Antibody Fv design against venom protein 59.1

Target, venom protein 59.1 from Lychas mucronatus: EQECNCDKSCEPVKDCTFGTAMDKCGCCEVCAVGIGHFCGKFFNNAVCAEGLKCAKLGEGADGEALEICLRA

Starting Fv, with heavy (HC) and light (LC) chains each numbered sequentially: VH: QVQLQESGPGLVKPSQTLSLTCSFSGFSLSTSEDTSGWIRQPSGKGLEWLAHILYKDLKGYNPSLKSRLTISKDTSKNQVSLKITSVTAADTAVYFCAHGQNYLLTFEYWGQGTLVTVSS VL: DIQMTQSTSSLSASVGDRVTITCRASQSINEKLNWYQQKPGKAVKLLIYYADNLESGVPSRFSGSGSGTDYTLTISSLQQEDFATYFCQQFNLNSSTFGQGTKLEIK

This is the structural model for those sequences.
């Protein structure tokens, strides 16, 4: 778990194929990822597009939770 | 543009090891977001999933065949392979390789299949 | 582990009919299910992924639905080219299972 810090400026987002979402900390708008894409902690905290949830499929060899975006 | 081609022995004798290779063209194999798999179909029967390989070489095997199966990926050759040990007549089938690039654990592209017959 | 049952092995229908093909899992699979079409001499074709998402290039007359253990593939107005065998596939990270298939034949 990393500390949230909203004091830094956000990188602009543009041409987001699957729309935008707020990052994990709620600080910056980021491009969302679409259905079937990896998401969550072990994938740079990628956030699923509107209408999707980041669902656990299982664990990798290192114990990491492997998650993809599925319909909510 | 993406094409998958199975290559196998055609005829294998009982107790031998069946080796199959799937060659990819039109894109390069990846270890992060794709899934490759092997599925077989005995004559007149349904599809039977055998194995898949995905992210960080995570592998899944059909539980009823698990001790006999080995799936592997060689990204330098753009190939995925399957070995089945100790074959019997029950292993006679058309063998397909399949691949998904956009949706994990989904097979978007399939080869045409290669027939393997296990016979004395 | 997970059994996938397509209780109807063969189904007869006419062009223009609405056709529903069902698939039942032995336990809840949380929409981790795909549908495929197989025709002789043709590569197997993905139709629906993750229970209800239409694959690119697949006609809109195809749709998927369901949750928990019960899933359906629907063809809203059957066309000549839709006569084929249809398979469901459930998946998990470590394993996958196909249903037995439902062959759709011309009445």
């Amino acid at each position: 778990e990393q500390e949230c810090n909203c004091d830094k400026s956000c990188e602009p987002v543009k041409d987001c194929t699957f729309g935008t979402a707020m990052d994990k900390c709620g600080c910056c708008e980021v491009c969302a990822v679409g259905i079937g894409h990896f998401c969550g902690k072990f994938f740079n905290n990628a956030v699923c597009a509107e209408g999707l949830k980041c669902a656990k499929l299982g664990e990798g060899a290192d114990g990491e939770a492997l998650e993809i975006c599925l319909r909510a | 543009q993406v094409q998958l081609q199975e290559s196998g022995p055609g005829l294998v004798k009982p107790s031998q090891t069946l080796s199959l290779t799937c060659s990819f063209s039109g894109f390069s194999l990846s270890t992060s977001e794709d899934t490759s798999g092997w599925i077989r179909q005995p004559s007149g029967k349904g599809l039977e999933w055998l194995a898949h390989i995905l992210y960080k070489d995570l592998k899944g095997y059909n539980p009823s065949l698990k001790s006999r199966l080995t799936i592997s990926k060689d990204t330098s050759k753009n190939q995925v392979s399957l070995k089945i040990t100790s074959v019997t007549a029950a292993d006679t089938a058309v063998y397909f390789c399949a691949h998904g690039q956009n949706y994990l654990l989904t097979f978007e592209y399939w080869g045409q299949g290669t027939l393997v017959t296990v016979s004395s | 582990d997970i059994q996938m049952t397509q209780s109807t092995s063969s189904l007869s229908a006419s062009v223009g009919d609405r056709v529903t093909i069902t698939c039942r899992a032995s336990q809840s699979i949380n929409e981790k299910l795909n549908w495929y079409q197989q025709k002789p001499g043709k590569a197997v074709k993905l139709l629906i992924y993750y229970a209800d998402n239409l694959e690119s290039g697949v006609p809109s007359r195809f749709s998927g639905s369901g949750s928990g253990t019960d899933y359906t593939l629907t063809i809203s107005s059957l066309q000549q080219e839709d006569f084929a065998t249809y398979f469901c596939q459930q998946f998990n990270l470590n394993s996958s299972t196909f249903g037995q298939g439902t062959k759709l034949e011309i009445k």

All structures and binding outcomes here are computed predictions, not measurements.

Trial 1. LC Lys32Leu replaces a CDR-L1 lysine that only grazes target Leu57 and Leu70. Relative to the starting design, the swap makes the Fv a better predicted binder. Leu32 packs against both leucines, probably because a branched hydrocarbon suits this nonpolar patch, and HC Leu104 gains a backbone hydrogen bond with target Gly36. This becomes the working design.

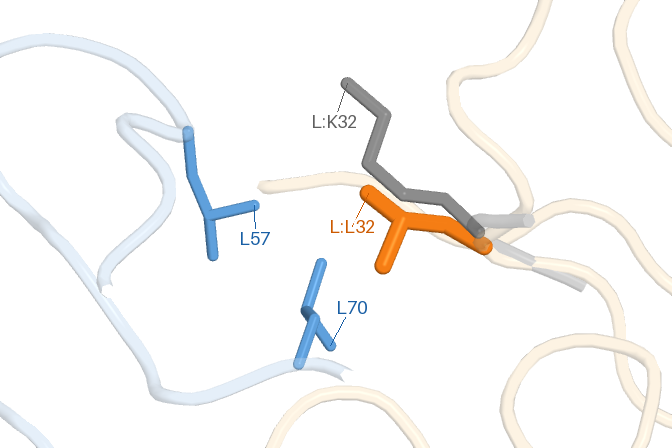
LC Lys32Leu beside target Leu57 and Leu70, with the old side chain gray, the new one orange and target residues blue. Only one of the repeated predictions is pictured each time, with dashes for its possible hydrogen bonds; the text counts only contacts that most of the models share.

Trial 2. HC Leu104Ala + HC Leu105Met + LC Leu32Lys changes three leucines: the first meets target Gly36 and Phe38, the second grazes Leu57, and the third covers Leu57 and Leu70. Modelled binding is about as strong as in the working design, which stays. Ala104 keeps both contacts, suggesting that a long side chain is unnecessary there, while Met105 and Lys32 rest on target Leu57.

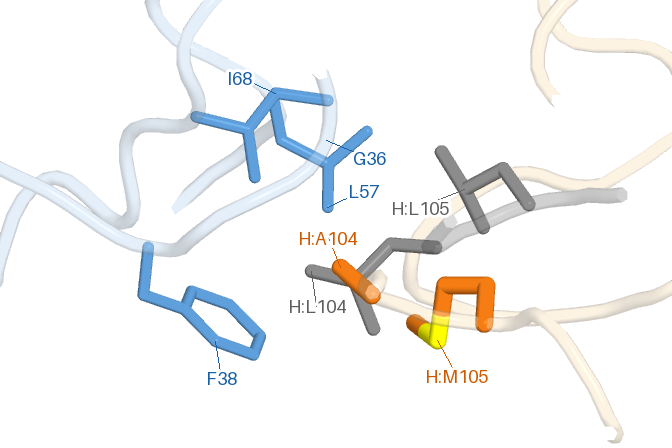
HC Leu104Ala + HC Leu105Met with target Gly36, Phe38, Leu57 and Ile68.

Trial 3. HC Ser32Thr + HC Leu54Pro + HC Leu105Met alters marginal positions: Ser32 brushes target Phe38, Leu54 has no lasting contact, and Leu105 brushes target Leu57. The variant probably engages the target less strongly than the working design in the model, and is dropped. No new residue makes steady contact, and the backbone bond to target Gly36 disappears. Proline may distort CDR-H2, but its effect is not isolated.

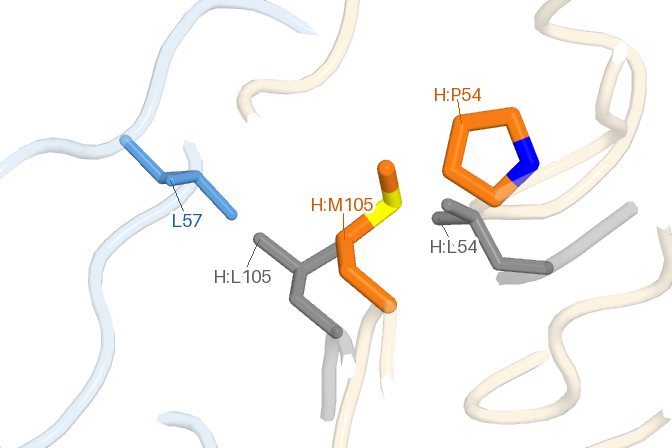
HC Leu105Met + HC Leu54Pro with target Leu57.

Trial 4. HC Tyr55Phe removes the hydroxyl from a CDR-H2 ring lying against target Phe38, Phe43 and Leu66. Predicted affinity is roughly maintained, and the working design keeps tyrosine. Phenylalanine touches the same three residues, so the ring seems to do most of the work.

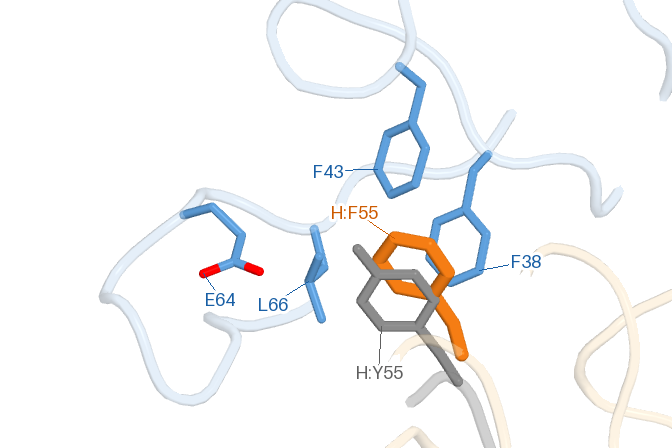
HC Tyr55Phe among target Phe38, Phe43, Glu64 and Leu66.

Trial 5. HC Asn102Gln + HC Tyr103Ile changes two CDR-H3 residues that skim the target loop from Ile35 to His37. The pair makes the Fv a slightly better predicted binder than the working design and is carried forward. Both new residues still touch that loop only lightly, so the contacts do not explain the gain.

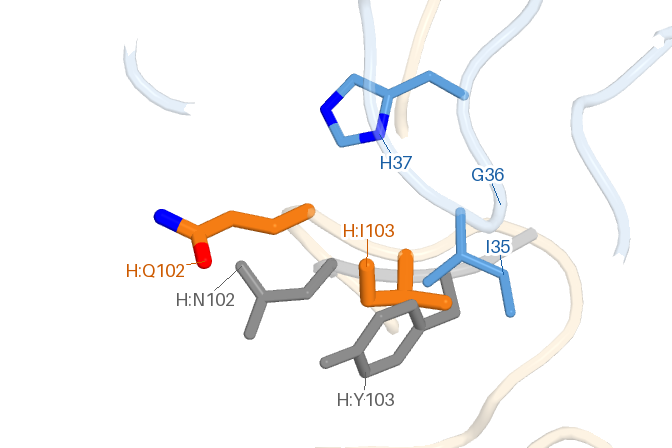
HC Asn102Gln + HC Tyr103Ile beside target Ile35, Gly36 and His37.

Trial 6. HC Ser32Asn + HC Tyr55Lys replaces a serine grazing target Phe38 and the ring against target Phe38, Phe43 and Leu66. Computed binding is weaker than in the working design, so neither is kept. Asn32 makes no steady contact, Lys55 retains only target Phe38, and salt bridges to target Glu64 and Arg71 break. A flexible, charged chain is probably a poor substitute for a ring on this hydrophobic surface.

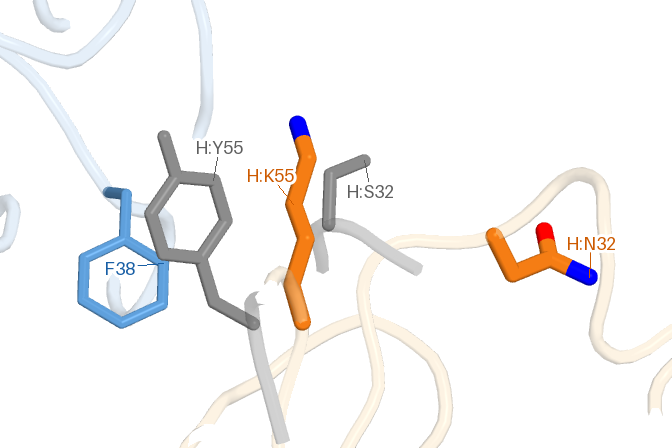
HC Tyr55Lys + HC Ser32Asn with target Phe38, the old binder overlaid on the new pose.

Trial 7. HC Gly60Ala + HC Leu104Ala + LC Tyr49Phe changes a glycine without steady contact, the leucine at target Gly36 and Phe38, and a framework tyrosine grazing target Ile35. The variant is predicted to engage the target more strongly and becomes the working design. Ala60 stays out of contact, Ala104 preserves the backbone bond and packing, and Phe49 settles onto target Ile35. The less polar ring may suit that isoleucine, though the three swaps share the credit.

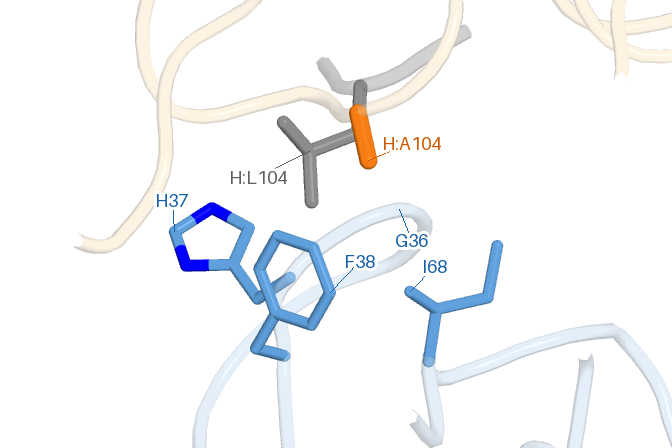
HC Leu104Ala with target Gly36, His37, Phe38 and Ile68.

Trial 8. HC Leu54Val + LC Tyr50Phe trims a leucine brushing target Phe38 and a CDR-L2 ring spanning target Ile35, Gly36, Ile68 and Leu70. Expected affinity stays about level, and the working design is unchanged. Val54 remains marginal, while Phe50 keeps every partner except Ile35, suggesting that the hydroxyl matters little.

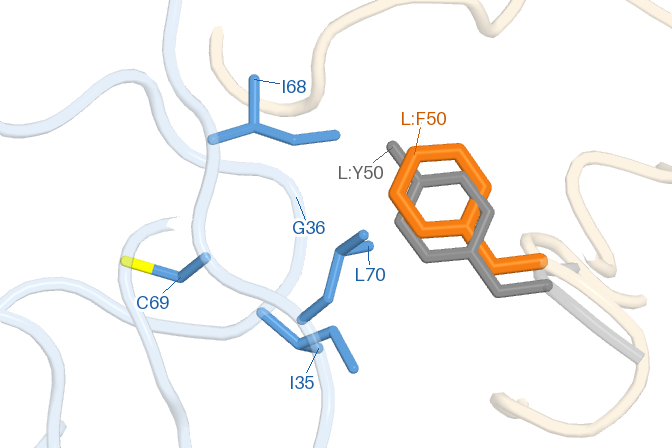
LC Tyr50Phe with target Ile35, Gly36, Ile68 and Leu70.

Trial 9. HC Gln102Asn shortens an amide side chain now resting on target His37. The result is a roughly equivalent predicted binder, so the working design keeps glutamine. Asn102 only just reaches the histidine, but new packing elsewhere on target Leu57 and Leu70 may compensate.

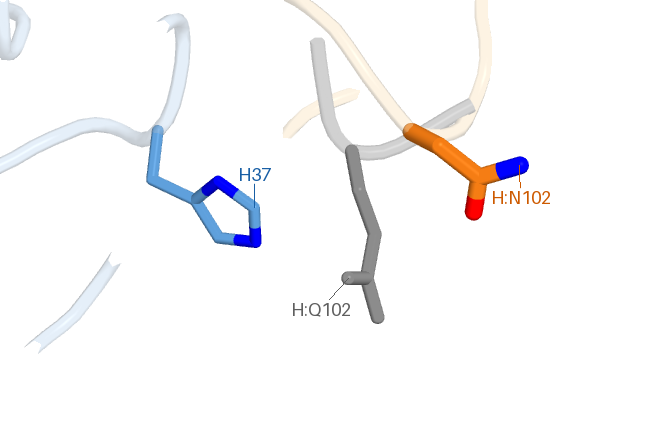
HC Gln102Asn beside target His37.

Trial 10. LC Phe49Tyr + LC Tyr50His changes neighboring rings that both touch target Ile35, the second also covering Gly36, Ile68 and Leu70. Modelled binding is weaker than in the working design, and the pair is dropped. Tyr49 merely grazes target Ile35, and His50 keeps only target Gly36. The smaller, more polar imidazole probably cannot cover this patch as tyrosine or phenylalanine does.

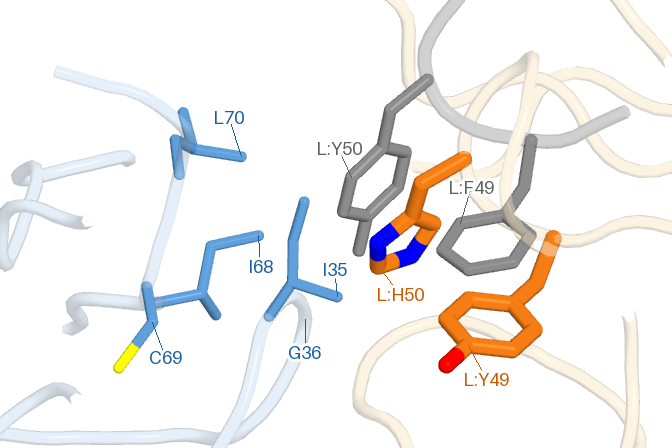
LC Phe49Tyr + LC Tyr50His with target Ile35, Gly36, Ile68 and Leu70.

Trial 11. HC Ile103Ala cuts back a residue in light contact with target Ile35 and Gly36. The variant is predicted to engage the target less strongly than the working design and is set aside. Ala103 sits against target Gly36, but LC Phe49 loses target Ile35, and LC Tyr50 loses target Ile68 and Leu70. Isoleucine may help by holding those rings in position.

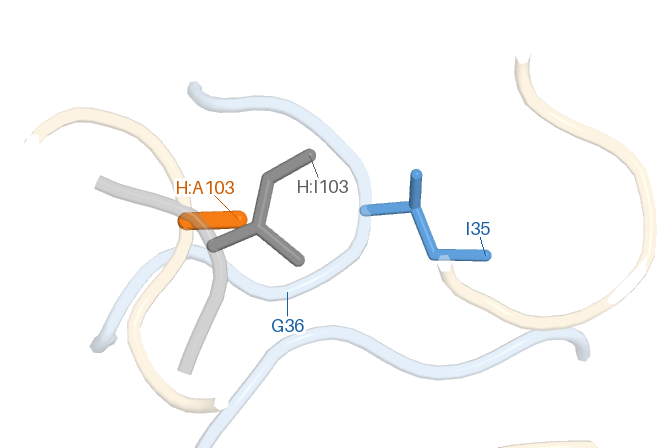
HC Ile103Ala beside target Ile35 and Gly36.

Trial 12. LC Leu32Lys + LC Ser95Asn replaces a leucine that now only grazes target Leu57 and Leu70, and a CDR-L3 serine without lasting contact. Predicted affinity increases slightly, and both swaps join the working design. Lys32 packs against target Leu57, Asn95 makes no steady contact, and LC Glu31 gains a salt bridge to target Arg71 as LC Asn53 loses its hydrogen bond there. With the leucine's packing already loosened, lysine's hydrocarbon stem may serve equally well.

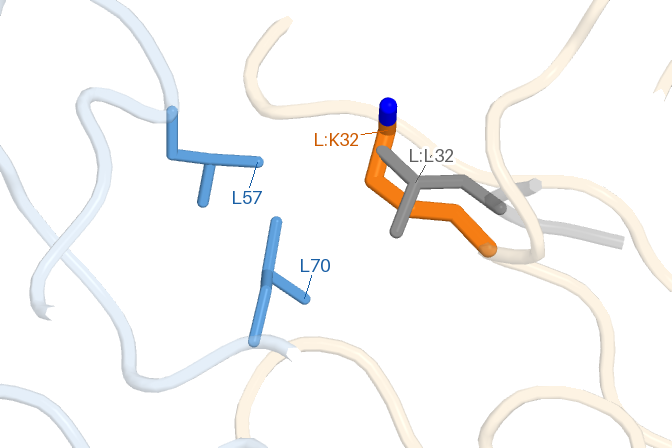
LC Leu32Lys beside target Leu57 and Leu70.

Trial 13. HC Ile103Tyr + HC Leu105Met changes residues lying against target Gly36 and Leu57, respectively. The pair makes the Fv a slightly poorer predicted binder than the working design and is not kept. Tyr103 takes over target His37 from HC Gln102, Met105 scarcely reaches target Leu57, and LC Asp52 loses its salt bridge to target Arg71. The larger ring may crowd the loop.

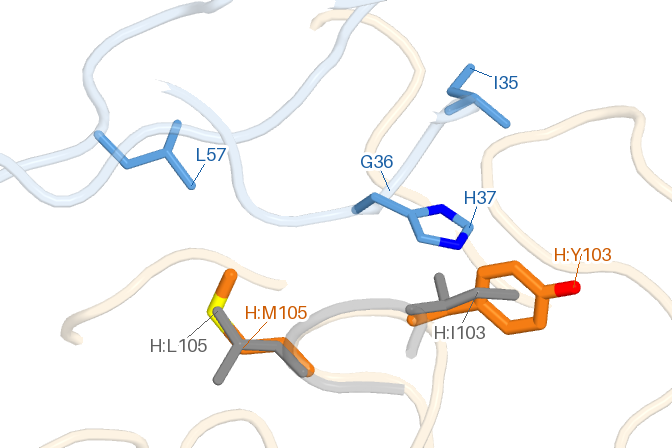
HC Ile103Tyr + HC Leu105Met with target Ile35, Gly36, His37 and Leu57.

Trial 14. HC Lys56Asn + LC Asn53Leu replaces a lysine salt-bridged to target Glu64 and an asparagine against target Ile35. Computed binding is slightly weaker than in the working design, which stands. The pose shifts: Asn56 packs against target Phe42 and hydrogen-bonds to its backbone, while Leu53 stays on target Ile35. The new contacts apparently do not repay the lost ones, which include the Glu64 bridge and that from LC Glu31 to target Arg71.

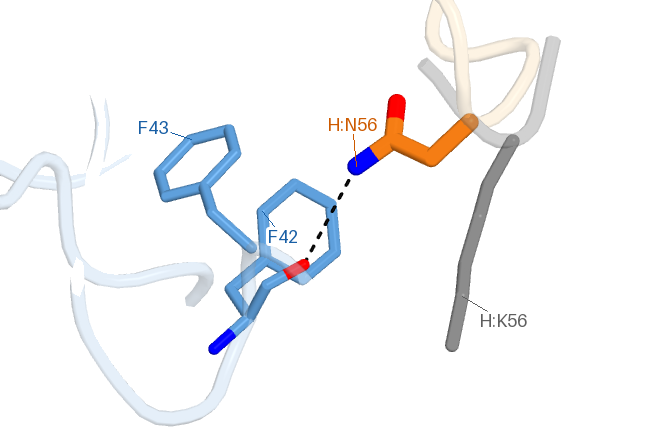
HC Lys56Asn with target Phe42 and Phe43, the old binder overlaid on the new pose.

Trial 15. HC Lys56His changes the same partner of target Glu64, this time alone. The variant is expected to engage the target less strongly than the working design and is dropped. His56 hydrogen-bonds to that glutamate and touches target Leu66, while HC Leu105 and LC Lys32 both lose their packing on target Leu57. Mostly neutral histidine may offer the carboxylate less, though the lost packing could matter as much.

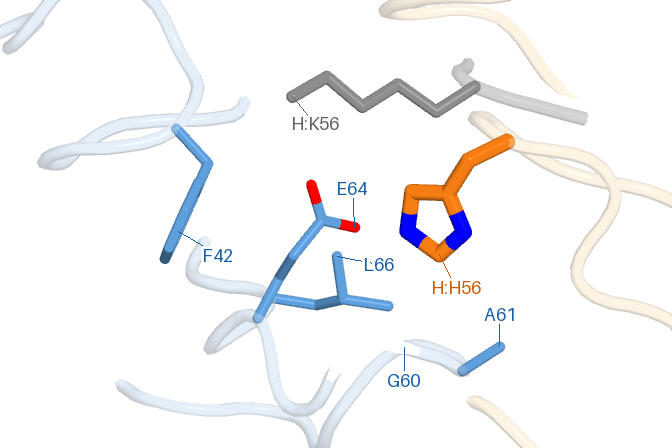
HC Lys56His with target Phe42, Glu64 and Leu66.

Trial 16. HC Leu105Gly removes a CDR-H3 side chain resting on target Leu57. Predicted affinity increases, and glycine enters the working design. Gly105 has no steady contact, but LC Phe91 now meets target Leu57, perhaps because glycine frees space or lets the loop relax. The gain comes despite the loss of the salt bridge from HC Lys56 to target Glu64.

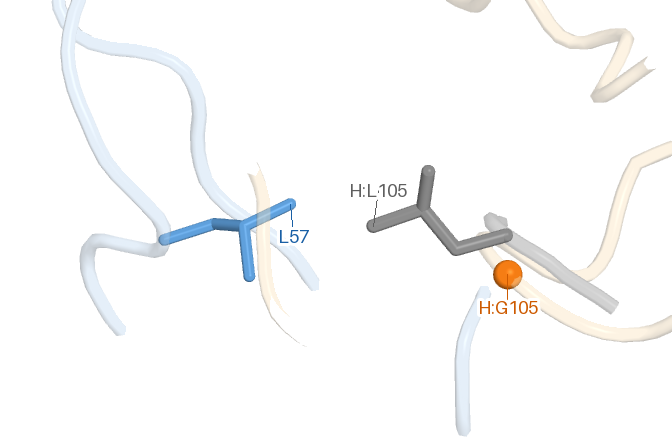
HC Leu105Gly beside target Leu57.

Trial 17. HC Gln102Asn again shortens the residue on target His37, now in the loop carrying HC Gly105. The swap gives an essentially equivalent predicted binder, and the working design stays. Asn102 also packs against the histidine, so either amide seems to fit.

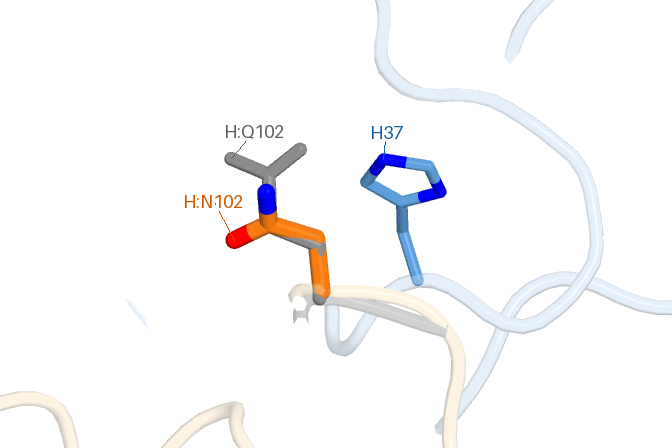
HC Gln102Asn with target His37.

Trial 18. HC Glu33Phe + LC Lys32Val + LC Phe91Trp replaces a CDR-H1 glutamate skimming target Phe38 and Phe43, and two residues against target Leu57. Modelled binding is weaker than in the working design, so none is kept. Phe33 packs against both phenylalanines, Trp91 holds target Leu57, and Val32 only grazes target Ile68. HC Tyr55 loses target Glu64 and Leu66, suggesting that the added bulk displaces existing contacts.

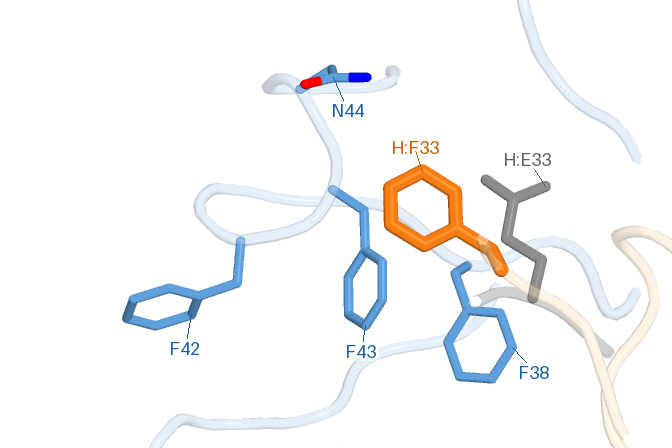
HC Glu33Phe with target Phe38, Phe42, Phe43 and Asn44.

Trial 19. HC Ile103Leu + LC Lys32Tyr changes residues against target Gly36 and Leu57, respectively. The variant is predicted to engage the target far less strongly than the working design and is dropped. Tyr32 reaches target Leu57, Ile68 and Leu70 and hydrogen-bonds to the backbone of target Lys56. However, Leu103 only brushes target Ile35 and Gly36, and HC packing on target His37, Gly60 and Glu64 is lost. Either the large ring or the altered branching could unseat the HC loops, but the contacts do not explain so large a drop.

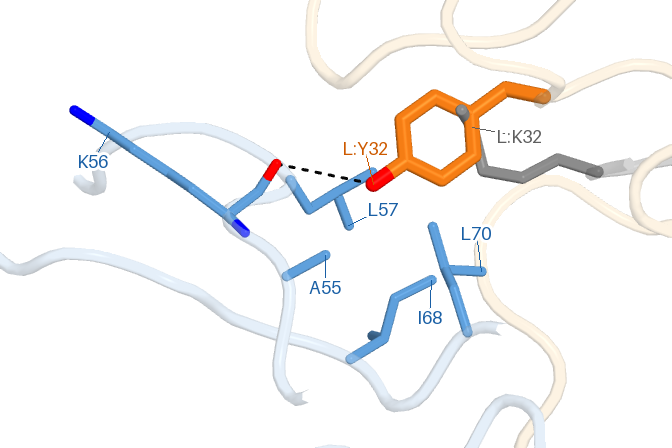
LC Lys32Tyr with target Lys56, Leu57, Ile68 and Leu70.

The best design is the one from trial 16, carrying HC Gly60Ala + HC Asn102Gln + HC Tyr103Ile + HC Leu104Ala + HC Leu105Gly + LC Tyr49Phe + LC Ser95Asn. It is predicted to bind far better than the start, with moderate confidence in the modelled interface.

Final sequence: VH: QVQLQESGPGLVKPSQTLSLTCSFSGFSLSTSEDTSGWIRQPSGKGLEWLAHILYKDLKAYNPSLKSRLTISKDTSKNQVSLKITSVTAADTAVYFCAHGQQIAGTFEYWGQGTLVTVSS VL: DIQMTQSTSSLSASVGDRVTITCRASQSINEKLNWYQQKPGKAVKLLIFYADNLESGVPSRFSGSGSGTDYTLTISSLQQEDFATYFCQQFNLNNSTFGQGTKLEIK

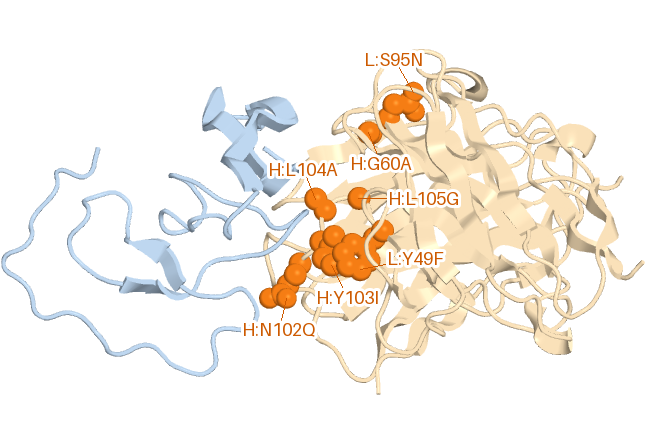
The final complex, with the target pale blue, the binder pale orange and side chains that differ from the start as orange spheres.

The predictions favor aromatic rings on this target's hydrophobic patches: LC Phe49 on target Ile35, tyrosine or phenylalanine at LC 50 over target Gly36, Ile68 and Leu70, and either ring at HC 55 against target Phe43 and Leu66. LC Phe91, LC Leu93 and lysine at LC 32 surround target Leu57, with leucine also serving at LC 32 in some contexts. Acidic LC Glu31 and LC Asp52 pair with target Arg71.

In CDR-H3, they favor an amide at HC 102 beside target His37, isoleucine at HC 103 and glycine at HC 105. Alanine suffices at HC 104, where it touches target Phe38 and its backbone bonds to target Gly36. Lysine remains the preferred residue at HC 56, although its salt bridge appears dispensable.

They disfavor alanine at HC 103 and histidine at HC 56. Combined swaps also argue, less directly, against lysine at HC 55, histidine at LC 50, and larger rings that gain local contacts while their neighbors lose theirs.